User: The target is a thioredoxin from Actinomycetota: MGRVAWQALAVREVTDASFQREVLEASEPVIVDFWAPWCGPCRAVEPVLAELERVHAGKVAFAKLNIDENIETASRFSVLSIPTTILFEDGRPQETVIGARPRGHYERAWARWLGAET
The starting binder is this nanobody: QVQLVESGGGLVQAGGSLRLSCAASGFTLSTSVMGWYRQAPGKEREFVAAISWSDGDTYYADSVKGRFTISRDNAKNTVYLQMNSLKPEDTAVYYCAVWLYDDYNGFYMLGYWGQGTQVTVSS

In silico complex, binder last:
Amino acid sequence: MGRVAWQALAVREVTDASFQREVLEASEPVIVDFWAPWCGPCRAVEPVLAELERVHAGKVAFAKLNIDENIETASRFSVLSIPTTILFEDGRPQETVIGARPRGHYERAWARWLGAET
Amino acid sequence: QVQLVESGGGLVQAGGSLRLSCAASGFTLSTSVMGWYRQAPGKEREFVAAISWSDGDTYYADSVKGRFTISRDNAKNTVYLQMNSLKPEDTAVYYCAVWLYDDYNGFYMLGYWGQGTQVTVSS
């Protein structure tokens, strides 16, 4: 499991058990993709987020959370539609994008954190 | 008015079977996803199974694969959960839920929950 290229291509999963440590207590901003296996549009989002993670490495981290397996976290942050992405910073949600969007939409929504100046 | 009405719960001995039904009314199911969730005493609600109405694709939690089967009846707007080889740990209130597809915006939104039906599996 020491293959760095493999890990760089995968958006890391987080769970109800790991969310506090891996997202809320993270030292860098974390964008969390809320999804479910039955959600076709959620599959359209994943490659977009993976490319954003590659292009903007080191500025934000990306994670995904299966809302059916992690109902507590989805409920805590009022995720009532999927796909939904929420950027967390300093333990708080800062920016939410609902629905599957083109890459430019995410870049505009998260410009402040992706290194583009405001 | 949208309604989801569960039925078919009850008391059954371990190893037995039950069939749950969830009758839906007041909305069009053609692109929806309907699912079963359950909540045992002192535990959080958990996913059990889902079926995509449009193509019939099914999804199951690992804990029920091979024992439970989700199915649909388009004519009756009804989803079923056939539960075989029941175990005491399957004891829970079972809830039906529907996820509605917003075709314009490209997302699923949690629409409605049923009131739940109790399943009790005795050893």
How does it sit?

Advisor: Numbering runs sequentially along each chain, with no antibody scheme. The binder's V33, Y59, W99 and Y108 surround target W38. CDR3 also covers target P41 and forms backbone hydrogen bonds with target L80 and I82, while framework Y37, R45 and F47 meet target D68 or I71. All structures and outcomes here are computed, and none is backed by experiment.

User: Binder G106 only brushes target P41, P83, G99 and A100. What does G106D do?

Advisor: Predicted affinity is essentially unchanged, so the starting design remains the parent, the best design so far, on which each candidate is built. The aspartate rests against target P41, and its backbone bonds to A100. Burying some of its charge may offset those gains.

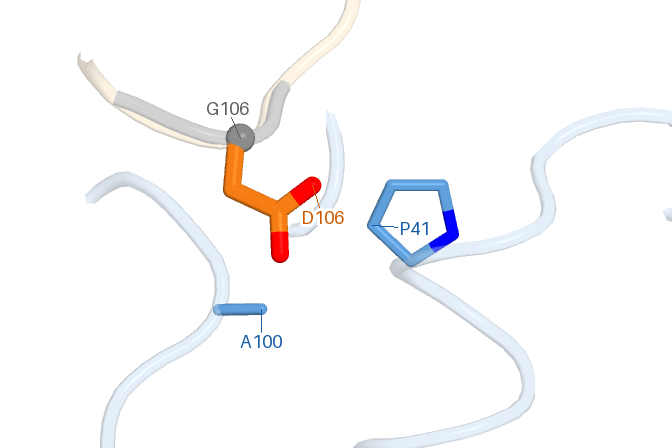
G106D beside target P41 and A100, with the old side chain gray, the new one orange and target residues blue. Dashes in these pictures mark polar contacts in a single prediction; the discussion ignores those that don't recur across predictions.

User: What about V33W, Y59I and G106L together? V33 touches target W38, Y59 touches P37 and W38, and G106 grazes the surface.

Advisor: Predicted affinity decreases sharply. No reliable binding mode emerges, so there are no contacts to interpret. Reshaping two neighbors of target W38 at once may spoil the fit.

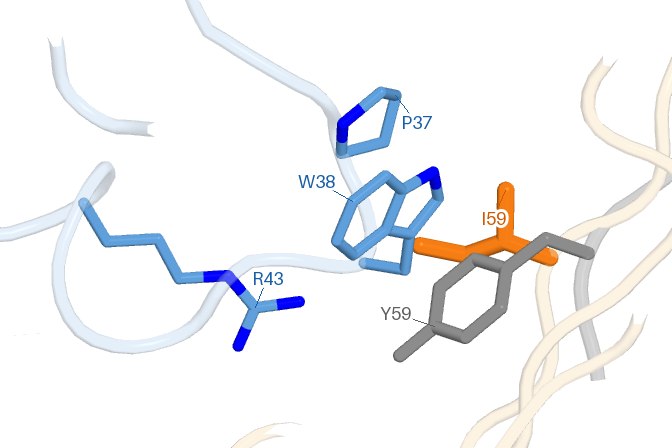
Y59I with target P37, W38 and R43.

User: And Y59G alone, at the tyrosine lying against target P37 and W38?

Advisor: Predicted affinity is far lower. Glycine makes no lasting contact, and binder R45 also loses target I71. The tyrosine ring probably helps anchor the whole binder.

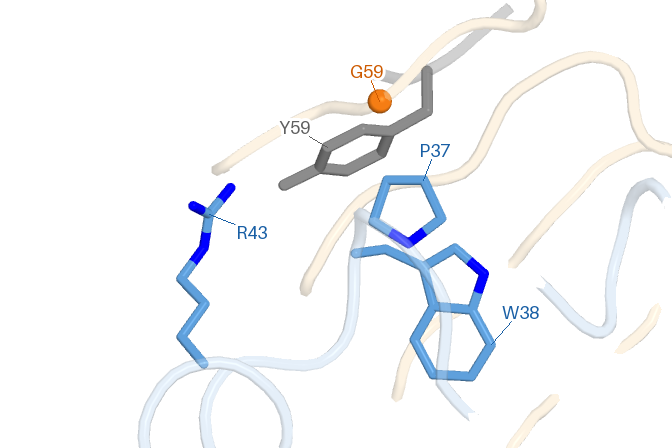
Y59G with target P37, W38 and R43.

User: Take W99R, Y104D and F107G. W99 touches target W38 and I67, Y104 has no stable contact, and F107 lies on target S81, I98 and G99.

Advisor: There is a large decrease in predicted affinity, and the binder docks differently. Its R99 bonds to the backbone of target I67 and touches L80, but leaves W38. Binder D104 stays free, and G107 skims target W38 and C39. Losing the tryptophan is a plausible cause, though it is not isolated.

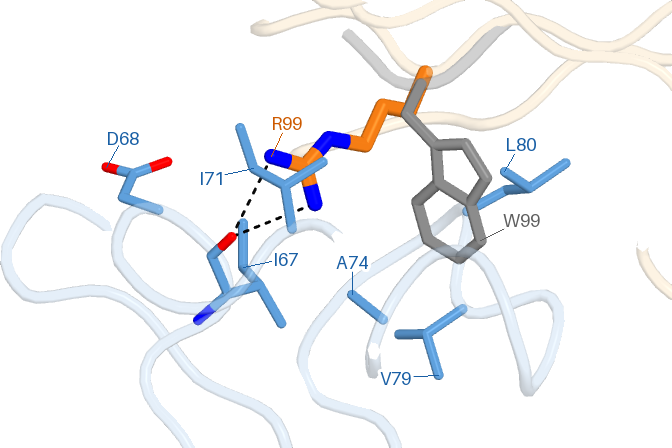
W99R near target I67, D68 and L80, with the old binder laid onto the new pose.

User: How does Y59V fare at the site against target P37 and W38?

Advisor: Predicted affinity decreases. Valine still reaches both residues, but probably covers them less fully than a flat ring does.

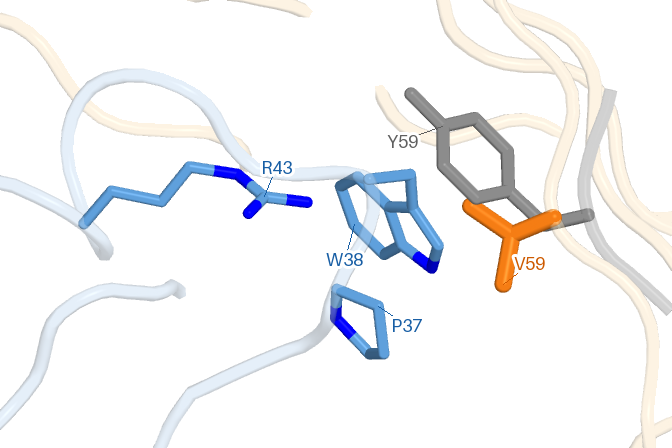
Y59V with target P37, W38 and R43.

User: And Y59L, at that same site?

Advisor: Here predicted affinity is much lower than the parent's. Leucine also touches target P37 and W38, so hydrophobic contact alone seems insufficient. The contacts do not explain why it fares worse than valine.

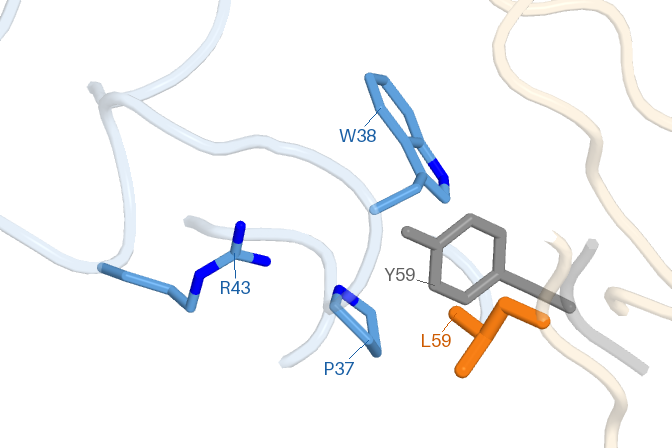
Y59L with target P37, W38 and R43.

User: Consider W99Y, Y101I and F107N. W99 meets target W38 and I67, Y101 meets P41, and F107 meets S81, I98 and G99.

Advisor: Predicted affinity decreases steeply, and the complex has no dependable placement. Three aromatic side chains shrink together, which may remove too much packing, but none can be singled out.

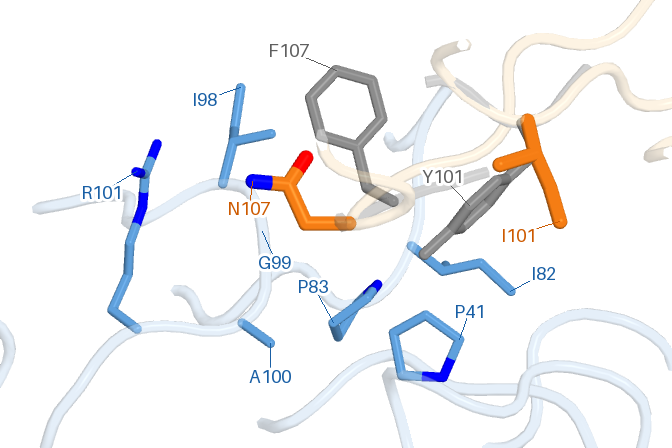
F107N and Y101I near target P41, I98 and G99, with the candidate laid onto the earlier design's pose.

User: What happens with G106R, F107M and Y108R? G106 skims target P41 and F107 covers S81, I98 and G99. Y108 lies against target W38, C39 and P41, with a backbone bond to I82.

Advisor: This candidate has lower predicted affinity. Binder R106 grazes target P41, M107 bonds to the A100 backbone, and R108 turns to S81 and I98. Binder M109 takes over target C39 and P41, and W99 gains I82, but L110 loses its bond to target L80. The loop seems to slip out of register, trading away its backbone pairing.

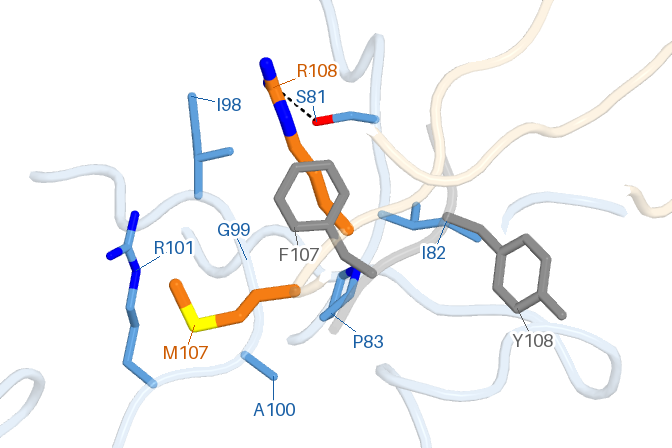
Y108R and F107M near target S81, I98 and A100, with the old binder laid onto the new pose.

User: Suppose Y108R comes with W99N and N105T. W99 and Y108 both flank target W38, while N105 only skims target G99.

Advisor: Predicted affinity is far lower, and the pose shifts. Binder N99 keeps target W38 but loses I67, R108 merely brushes L80 and S81, and T105 reaches S81 and I98. Binder F47 and F107 move onto target W38, while Y37 and R45 leave I71. Removing both rings probably unseats the interface.

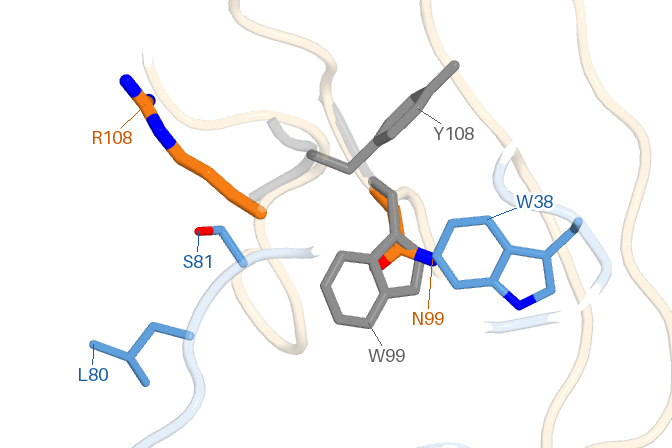
Y108R and W99N near target W38, L80 and S81, with the old binder laid onto the new pose.

User: How about Y104R, N105L and M109T? Y104 makes no lasting contact, N105 skims target G99, and M109 brushes target L80 and S81.

Advisor: Predicted affinity increases, and this candidate becomes the parent. Binder T109 hydrogen-bonds to target S81, while R104 stays free and L105 still only skims G99. A small hydroxyl side chain suits a neighboring serine and may explain the gain, though the three mutations are not separated.

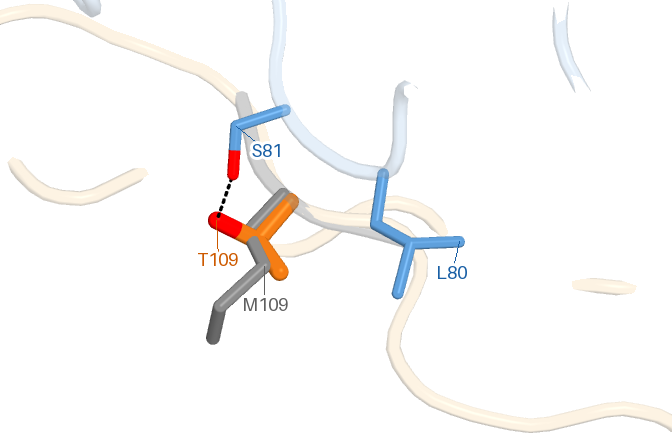
M109T beside target L80 and S81.

User: On that parent, what do W99G, L100E and Y108F do? W99 touches target W38 and I67, binder L100 has no stable contact, and Y108 covers target W38, C39 and P41.

Advisor: They bring a large decrease in predicted affinity and leave the binding mode uncertain. Deleting the tryptophan side chain seems the likeliest cause, so this says little about Y108F itself.

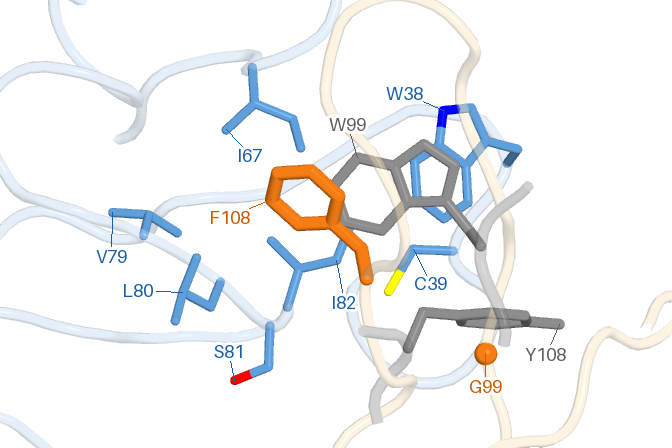
Y108F and W99G near target W38, C39, I67 and I82.

User: And F107A alone? The phenylalanine rests on target S81, I98 and G99.

Advisor: Predicted affinity is higher, making this the new parent. Alanine only lightly touches the target, but binder G106 gains a backbone bond to target A100, and binder A50 now meets W38. The bulky ring may have kept the binder from settling closer.

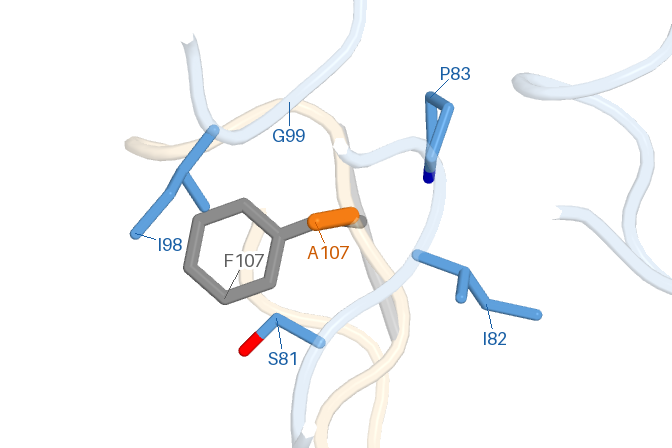
F107A with target S81, I82, P83, I98 and G99.

User: What of Y59G, W99Y and Y101I? Y59 touches target P37 and W38, W99 touches W38 and I67, and Y101 touches P41.

Advisor: Predicted affinity decreases greatly. Binder G59 and I101 lose their contacts, and Y99 keeps only target W38. Binder D62 also approaches the like-charged target E69. Y59G was very costly alone on the starting design, so it could account for much of this.

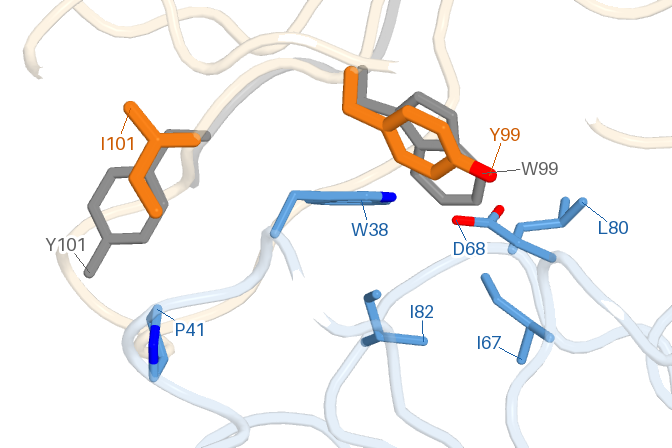
W99Y and Y101I near target W38, P41 and I67.

User: Take Y101A, G106D and L110I. Y101 rests on target P41, while G106 and L110 form backbone bonds with target A100 and L80, respectively.

Advisor: The result is lower predicted affinity. Both backbone bonds survive, with binder D106 adding packing against target P41 and A100, and I110 against L80. Binder A101, however, no longer holds the target. Since G106D was neutral earlier, losing the ring over the proline is a reasonable suspect.

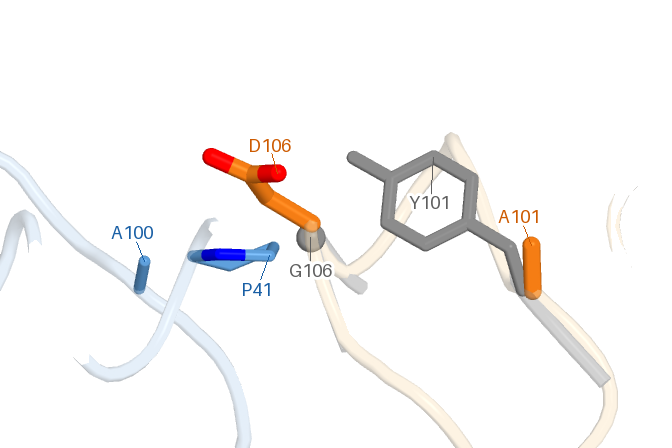
G106D and Y101A near target P41 and A100.

User: What about A50F, L105Y and Y108M? Binder A50 touches target W38, and L105 skims target I98 through R101. Y108 covers target W38, C39 and P41 and bonds to I82.

Advisor: Predicted affinity decreases relative to the parent. Binder F50 loses target W38, Y105 gains I98 and a backbone bond to A100, and M108 keeps the tyrosine's partners. Phenylalanine may be too large at 50, or methionine a looser fit at 108, but the contacts cannot settle which.

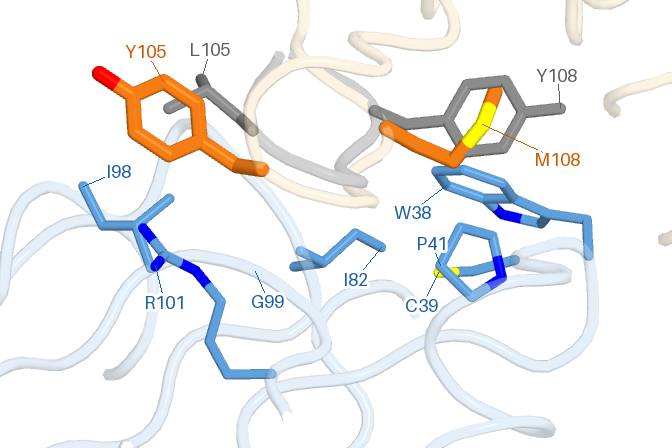
Y108M and L105Y near target W38, C39, P41 and I98.

User: And G106W, Y108V and L110W? These positions form backbone bonds with target A100, I82 and L80, in that order, and Y108 also covers target W38, C39 and P41.

Advisor: Predicted affinity is much lower. The backbone bonds persist and binder W106 leans on target A100, but V108 misses C39. Binder Y37 loses target I71, while F47 gains W38. Valine probably underfills its site, and the new tryptophans may crowd the loop.

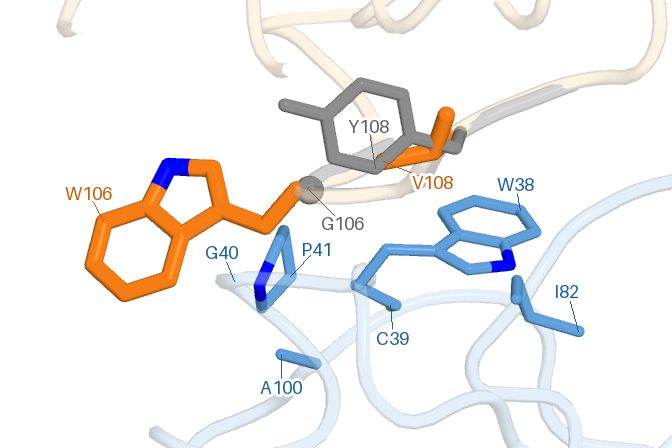
Y108V and G106W near target W38, C39, P41 and A100.

User: Which design comes out best overall?

Advisor: The one carrying Y104R, N105L, F107A and M109T: QVQLVESGGGLVQAGGSLRLSCAASGFTLSTSVMGWYRQAPGKEREFVAAISWSDGDTYYADSVKGRFTISRDNAKNTVYLQMNSLKPEDTAVYYCAVWLYDDRLGAYTLGYWGQGTQVTVSS
Its predicted affinity is far higher than the starting design's, and its interface is confidently modelled.

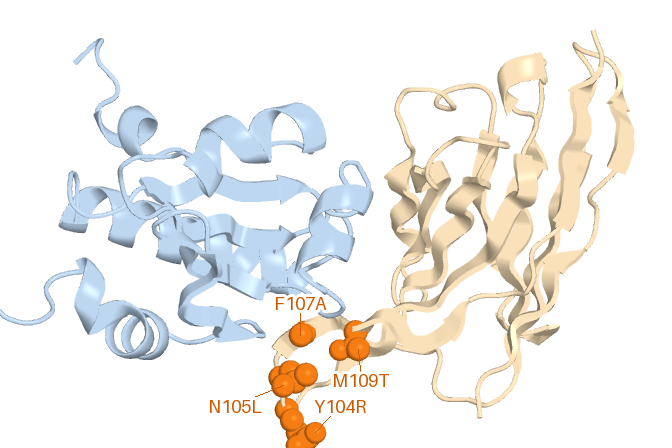
The whole final complex, with the target pale blue, the binder pale orange and side chains that differ from the start as orange spheres.

User: So what does this target want from a binder?

Advisor: The predictions favor aromatic side chains around target P37, W38, C39 and P41. The evidence is clearest for binder Y59, since W99, Y101 and Y108 change only alongside other mutations. Small V33 and A50 complete the packing around target W38, while framework Y37 and F47 hold the patch at target D68 and I71.

They also favor a close-lying CDR3, with the backbone of binder 106, 108 and 110 bonded to target A100, I82 and L80. Alanine suits binder 107, and threonine at 109 offers target S81 a hydrogen bond. They argue against glycine or aliphatic residues at binder 59, against phenylalanine at 107, and against combinations that give up the rings at 99, 101 or 108, even when new contacts appear elsewhere.